The target is the Thoeris protein ThsB TIR-like domain-containing protein from Alphaproteobacteria.

Target sequence: MTYDVFISHAWSYSERYEGVIRLLDTASQNLPWFSYRDYSVPRNEPIVAPNEAVRVSVLKGKLKEQIRQASCVIVPAGMYVTERFWIQAEIDIALNAFAYPKPIIGIRRRSQQRTPVELEQQANTMVNWNSSSLALAINEVCR

Starting minibinder sequence: SRRALLERMFRAFLADMEETVREWLARRDPDGRLRPLTPEQLRATARQARIHFYAHVLGRPAQ

Backbone model:
């Protein structure tokens, strides 16, 4: 089955984002029932009128469209600690912008003993840094 | 010039994004205070502004 996912990364393509991609790829290679599509990359549509102001509200609309296409949102806990303010904007869209909240999966590094309380309160589930655990969580929240 | 126009557009977008971040933080602040962004927050905001400006104005992948 192919799952539509959005990885919350504060619009950066950090090492944590790339690490989550590697976990998803590994799960696809090892689990016959699992494949995914990544909606975390913006669809590039140039603004035709270059003298028009580009506004944050317009770009939030683009972000909402990316999240709308996803069935769940994956939040790396380390990203939440270092990029909290930006990651929280993506979480707020997931929880409040649609008819039904998008499920949120928090994922932590193996060595990470604690997770931010706010992320644990908002996430449907927290998983460790493991490809099978991530894939199973995606299946469970997207069923 | 086209370069000068894009630079003005980027500076305007960056200012809009910085103000948006300050207001968002103020709504989450217990006292509702509009606080200056820290140097780390300014760097993160500038990075995000560049990524989204290039993606939506120039039609390029984020860097």
């Amino acid at each position: 089955m192919t799952y539509d996912v959005f990885i919350s990364h504060a619009w950066s393509y950090s090492e944590r984002y790339e690490g989550v991609i590697r976990l998803l790829d590994t799960a696809s290679q090892n689990l016959p029932w699992f494949s995914y599509r990544d909606y975390s990359v913006p669809r590039n549509e140039p603004i035709v009128a270059p003298n028009e102001a580009v506004r944050v509200s317009v770009l939030k609309g683009k972000l909402k469209e990316q999240i709308r296409q996803a069935s769940c949102v994956i939040v790396p806990a380390g990203m939440y600690v270092t990029e909290r303010f930006w990651i929280q904007a993506e979480i707020d869209i997931a929880l409040n912008a649609f008819a039904y909240p998008k499920p949120i999966i928090g994922i932590r590094r193996r060595s990470q003993q604690r997770t931010p309380v706010e992320l644990e309160q908002q996430a449907n589930t927290m998983v460790n840094w493991n490809s099978s655990s991530l894939a199973l969580a995606i299946n469970e929240v997207c069923r | 010039s086209r370069r000068a126009l894009l630079e003005r557009m980027f500076r305007a977008f960056l200012a809009d994004m910085e103000e948006t971040v300050r207001e968002w933080l103020a709504r989450r602040d217990p006292d509702g205070r509009l606080r200056p962004l820290t140097p780390e927050q300014l760097r993160a905001t500038a990075r995000q502004a560049r990524i989204h400006f290039y993606a939506h104005v120039l039609g390029r992948p984020a860097q």

All structures and changes in binding reported here are predicted, not measured.

The Phe53→Trp mutant is predicted to be a weaker binder than the parent sequence, the best design so far. The change enlarges an aromatic side chain in binder helix 2, but neither design can be placed reliably on the target, so contacts offer no explanation.

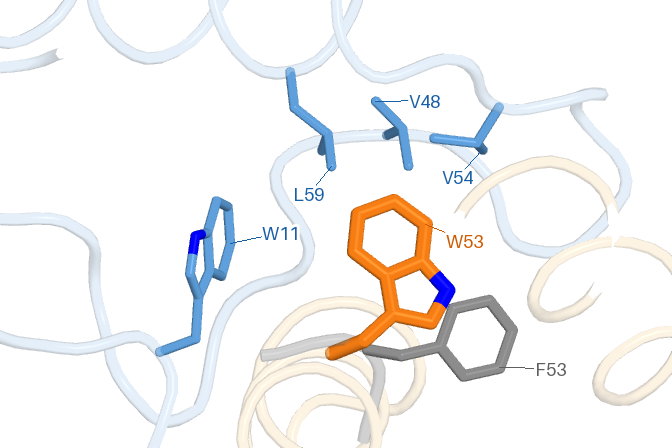
Phe53→Trp, with the old binder laid onto the new pose, showing the old side chain in gray, the new in orange, and target Trp11, Val48, Val54 and Leu59 in blue. In every panel, a dashed line is a polar contact in that particular model; the text counts only contacts that most of the models share.

Set against the parent sequence, Trp24→Phe is expected to match it. The smaller ring in helix 1 leaves the binding mode unresolved and is not retained.

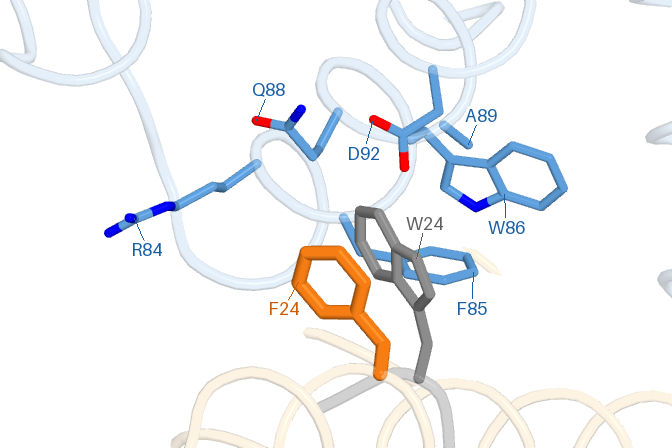
Trp24→Phe, with target Arg84, Phe85, Trp86 and Gln88.

The mutant combining Met9→Ile in helix 1 with Glu40→Tyr, Arg47→Thr and Val57→Leu in helix 2 is predicted to bind worse. Two charges are removed, but without a dependable pose no single change can be blamed.

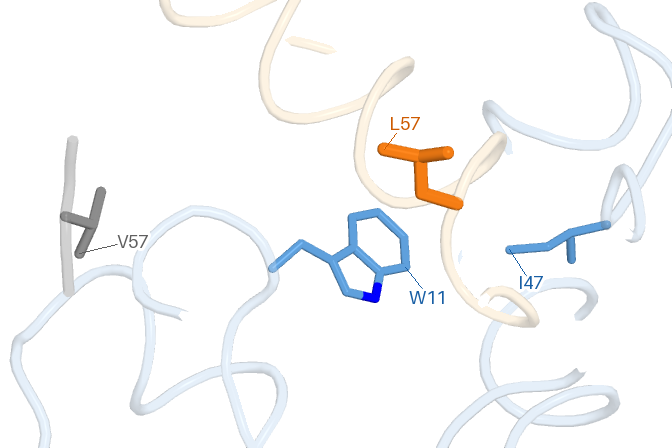
Val57→Leu, with the old binder overlaid on the new pose, and target Trp11 and Ile47.

As for Arg28→Glu in helix 1 with Gln41→Pro, Ile51→Val and His56→Gln in helix 2, modelled binding is weaker. Proline may disturb the helix, although its effect is not isolated and the pose remains uncertain.

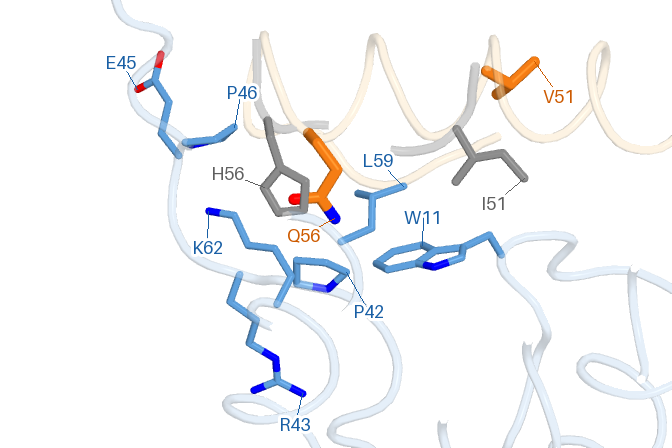
His56→Gln and Ile51→Val, with target Trp11, Arg43, Pro46 and Leu59.

The Leu25→Phe mutant is computed to be a weaker binder than the parent sequence. Helix 1 gains a bulkier side chain, with no trustworthy contacts to account for the loss.

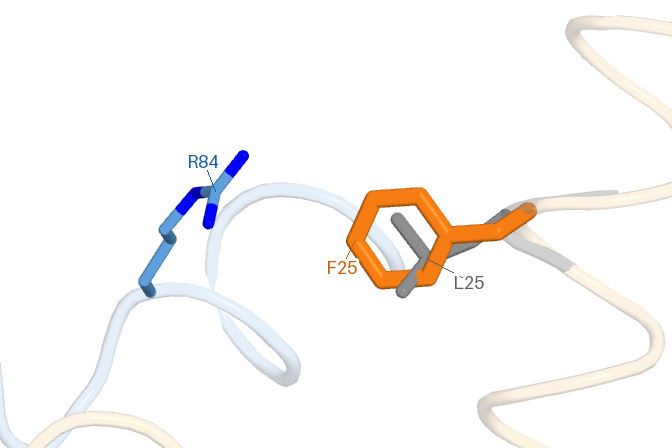
Leu25→Phe, with the old binder overlaid on the new pose, and target Arg84.

Together, Phe13→Arg, Ala55→Ser, Arg60→Asn and Ala62→Ser are predicted to underperform the parent sequence. The first two replace nonpolar residues in helices 1 and 2, and the others alter the terminal loop. The binder's placement is still too uncertain to suggest a cause.

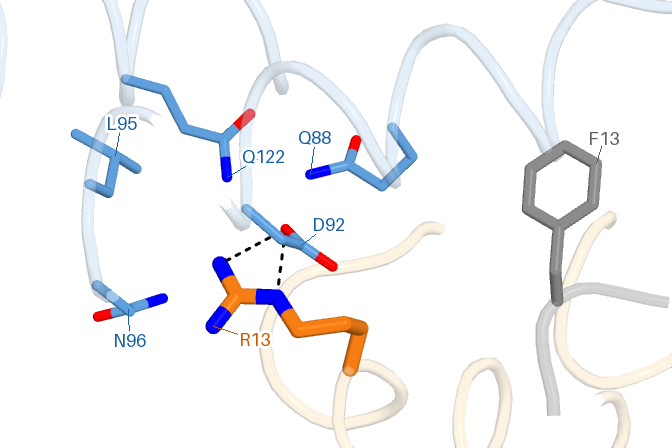
Phe13→Arg, with the old binder overlaid on the new pose, and target Gln88, Asp92, Leu95 and Asn96.

The Met17→Asp mutant is expected to bind the target worse. Aspartate brings charge and poor helix propensity to helix 1, either of which could matter, but neither design has a settled pose. The starting design remains the parent sequence.

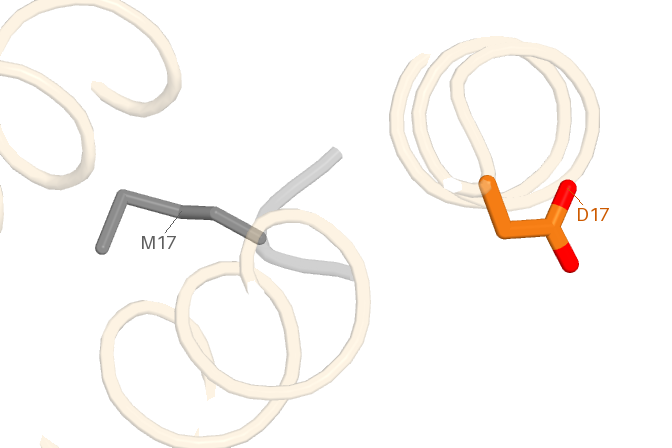
Met17→Asp, with the old binder overlaid on the new pose and no target residue near enough to draw.

With Met9→Arg and Leu25→Ile, both in helix 1, predicted binding improves. A reliable pose emerges, in which binder Arg9 hydrogen-bonds to the backbone of target Pro50 and Glu52, while binder Ile25 makes no lasting target contact. Arginine can donate hydrogen bonds to exposed loop carbonyls, as methionine cannot, and may thereby anchor the helix. The two changes are not tested apart, however, and both are carried forward.

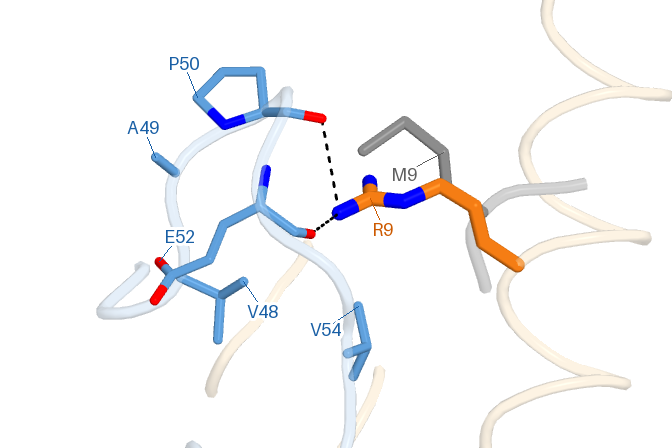
Met9→Arg, with target Val48, Ala49, Pro50, Glu52 and Val54.

The mutant carrying Phe13→Tyr, Ala55→Arg, His56→Leu and Arg60→Gln is predicted to be a far stronger binder than the parent sequence. In helix 1, binder Tyr13 rests against target Val54, Arg55, Val56 and Leu59, as phenylalanine does. In helix 2, binder Ala55 touches target Trp11, whereas the longer arginine reaches target Tyr13. Binder Leu56 keeps histidine's contacts with target Trp11, Ile47 and Leu59 and its main-chain hydrogen bonds to Ile47 and Val48, but plausibly suits these nonpolar neighbours better. In the binder's loop, Gln60 gives up a marginal contact with target Asn44.

Elsewhere, binder Arg9 and His52 gain hydrogen bonds to the backbone of target Ala49 and Ala10, respectively. His52 loses its hydrogen bond to target Trp86, and binder Ile51 and Phe53 lose their packing against target Trp11 and Val54. All four changes are retained, and none can be credited alone.

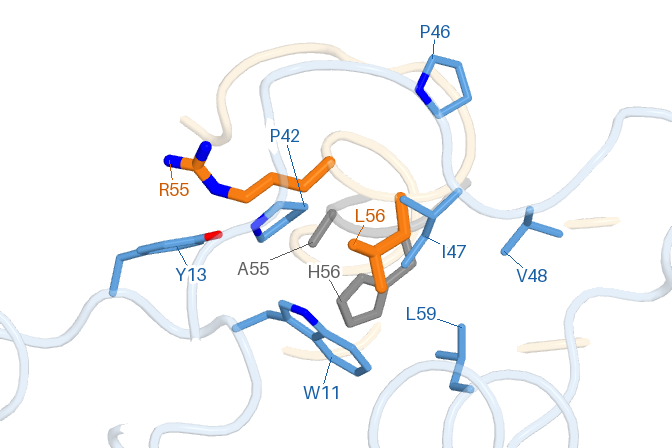
His56→Leu and Ala55→Arg, with target Trp11, Tyr13, Ile47, Val48 and Leu59.

Compared with this new parent sequence, Arg55→His with Leu58→Phe is predicted to fall far short. Binder His55 only grazes target Tyr13 and Glu45, while position 58, also in helix 2, merely brushes target Pro46 with either side chain. Binder Phe53 regains its packing against target Val54. Losing arginine's reach across the tyrosine ring is a plausible cause, though the added bulk at position 58 may contribute.

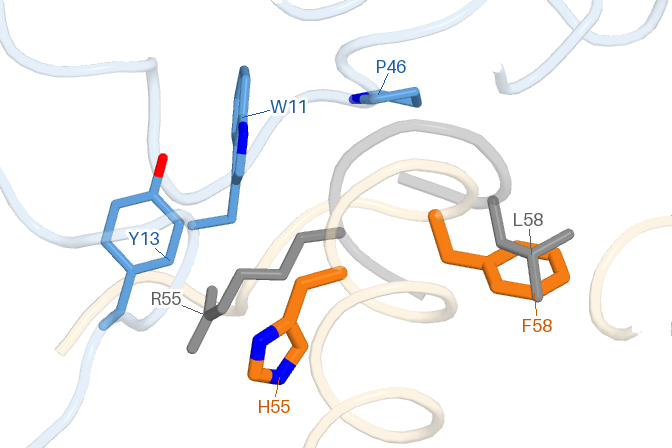
Arg55→His and Leu58→Phe, with target Trp11, Tyr13 and Pro46.

The mutant with Arg28→Tyr, Gln48→Met, Phe53→Trp and Arg55→Met is computed to bind far worse. In the parent sequence, Arg28 forms a salt bridge with target Glu118 while lying near the like-charged Arg84. Binder Gln48 lies against target Glu83, binder Phe53 skims target Val54, and binder Arg55 meets target Tyr13. The mutant has no dependable pose, so the loss cannot be apportioned among these sites.

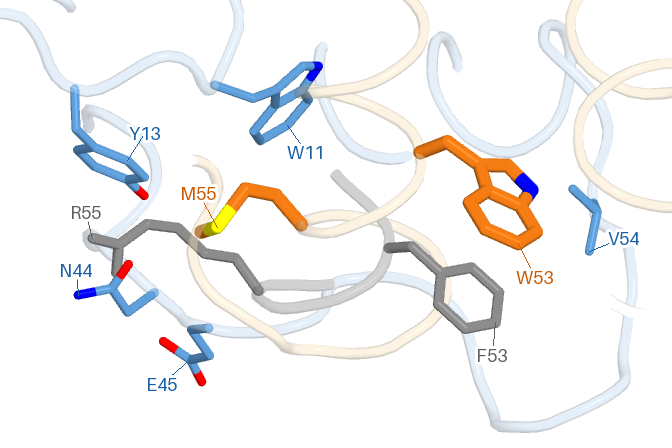
Arg55→Met and Phe53→Trp, with target Trp11, Tyr13, Asn44, Glu45 and Val54.

For Tyr13→Leu alone, predicted binding is far weaker. The binder's tyrosine spans target Val54, Arg55, Val56 and Leu59, and with leucine the complex is no longer reliably defined. Since phenylalanine makes the same contacts as tyrosine, this patch appears to need a broad aromatic ring, with hydrophobicity alone being insufficient.

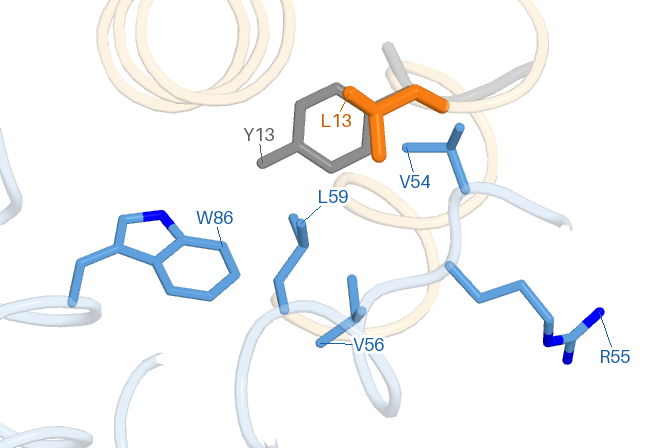
Tyr13→Leu, with target Val54, Arg55, Val56, Leu59 and Trp86.

The Thr20→Glu mutant is predicted to be a stronger binder than the parent sequence. Both side chains extend from helix 1 to target Val56 and Phe85. Meanwhile, binder Arg9 gains packing against target Pro50, and binder Trp24 loses it against target Gln88. These contacts do not clearly explain the gain, which might reflect glutamate's greater helix propensity or an attraction to nearby target Lys60. The change is carried forward.

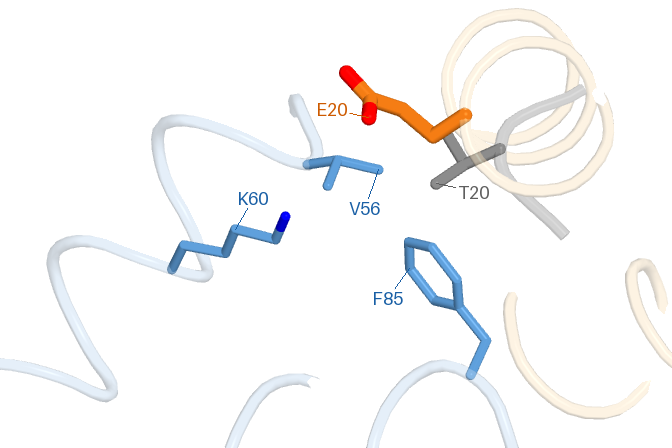
Thr20→Glu, with target Val56, Lys60 and Phe85.

The pair Arg9→Gln and Arg28→Val is expected to underperform the parent sequence by a wide margin. Binder Arg9 hydrogen-bonds to the backbone of target Ala49 and Glu52 and lies against Pro50, whereas the mutant cannot be positioned with confidence. Glutamine may be too short to hold this loop, outweighing any relief of repulsion between binder Arg28 and target Arg84. Valine could also destabilize helix 1.

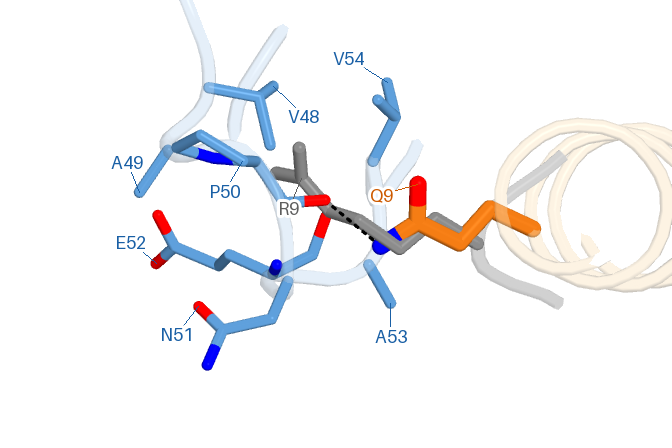
Arg9→Gln, with the target loop from Val48 to Val54.

The mutant with Trp24→Phe and Gln48→Asp is predicted to bind worse. Binder position 24 keeps target Phe85 but exchanges Arg84 for Gln88, and binder Asp48 loses glutamine's contacts with target Thr82 and Glu83. The salt bridge from binder Asp16 to target Arg55 also disappears, although binder Ile51 now meets target Ser12. Aspartate, shorter and negatively charged, may be poorly suited to a site beside Glu83.

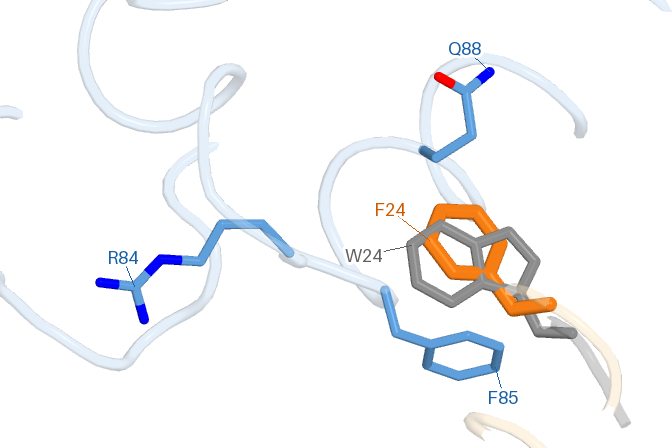
Trp24→Phe in the mutant also carrying Gln48→Asp, with target Arg84, Phe85 and Gln88.

When Trp24→Phe is instead paired with Glu40→Ala, modelled binding is about the same as that of the parent sequence. Binder Phe24 keeps target Arg84 and Phe85 and adds Gln88, and binder Asp16 gains packing against target Val56. Position 40 in helix 2 makes no persistent target contact in either form. The smaller ring thus seems tolerated, which points to Gln48→Asp as the likelier liability in the preceding mutant. Neither change is retained.

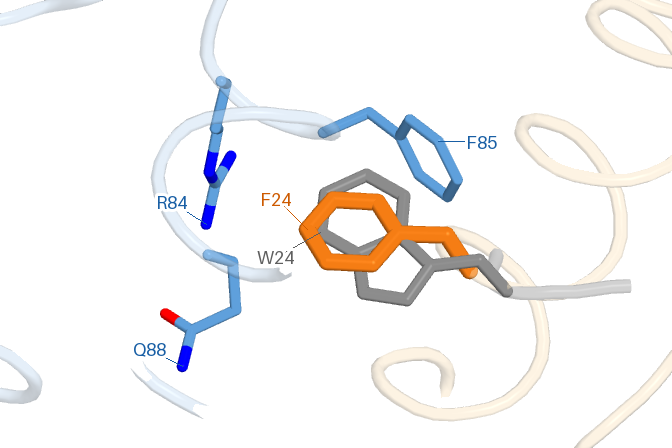
Trp24→Phe in the mutant also carrying Glu40→Ala, with target Arg84, Phe85 and Gln88.

The best design overall carries Met9→Arg, Phe13→Tyr, Thr20→Glu, Leu25→Ile, Ala55→Arg, His56→Leu and Arg60→Gln. It has a confidently modelled interface and is predicted to bind far better than the starting design.

Final sequence: SRRALLERRFRAYLADMEEEVREWIARRDPDGRLRPLTPEQLRATARQARIHFYRLVLGQPAQ

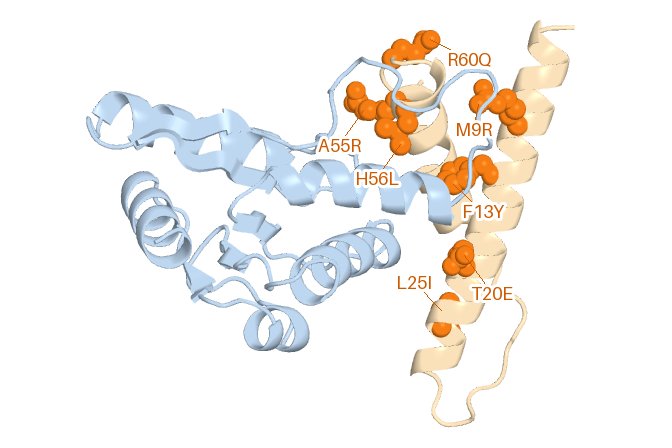
The final complex, with the target in pale blue, the binder in pale orange, and side chains that differ from the start as orange spheres.

Against this target, the predictions favor a binder that combines nonpolar packing with hydrogen bonds to loop backbones. On helix 1, they favor arginine at position 9 to reach target Ala49 to Glu52, and an aromatic ring at 13 to cover target Val54, Arg55, Val56 and Leu59. Binder Asp16 pairs with target Arg55, while binder Met17, Glu20, Val21 and Trp24 together cover target Val56 and Phe85. Glutamate is preferred to threonine at position 20, and phenylalanine appears acceptable at 24.

On helix 2, the favored design sets Gln48 against target Thr82 and Glu83, and His52 against target Ala10, Trp11 and Trp86. A long arginine at 55 lies on target Tyr13 and hydrogen-bonds to Asn44 and the backbone of Trp11 and Arg43. Nonpolar Leu56 and Val57 meet target Trp11, Ile47, Val48, Val54 and Leu59, with position 56 also pairing through its main chain. The predictions argue most directly against leucine at binder position 13. Less certainly, they discourage aspartate at 17 or 48, tryptophan at 53, phenylalanine at 25, and replacement of the arginines at 9 and 55.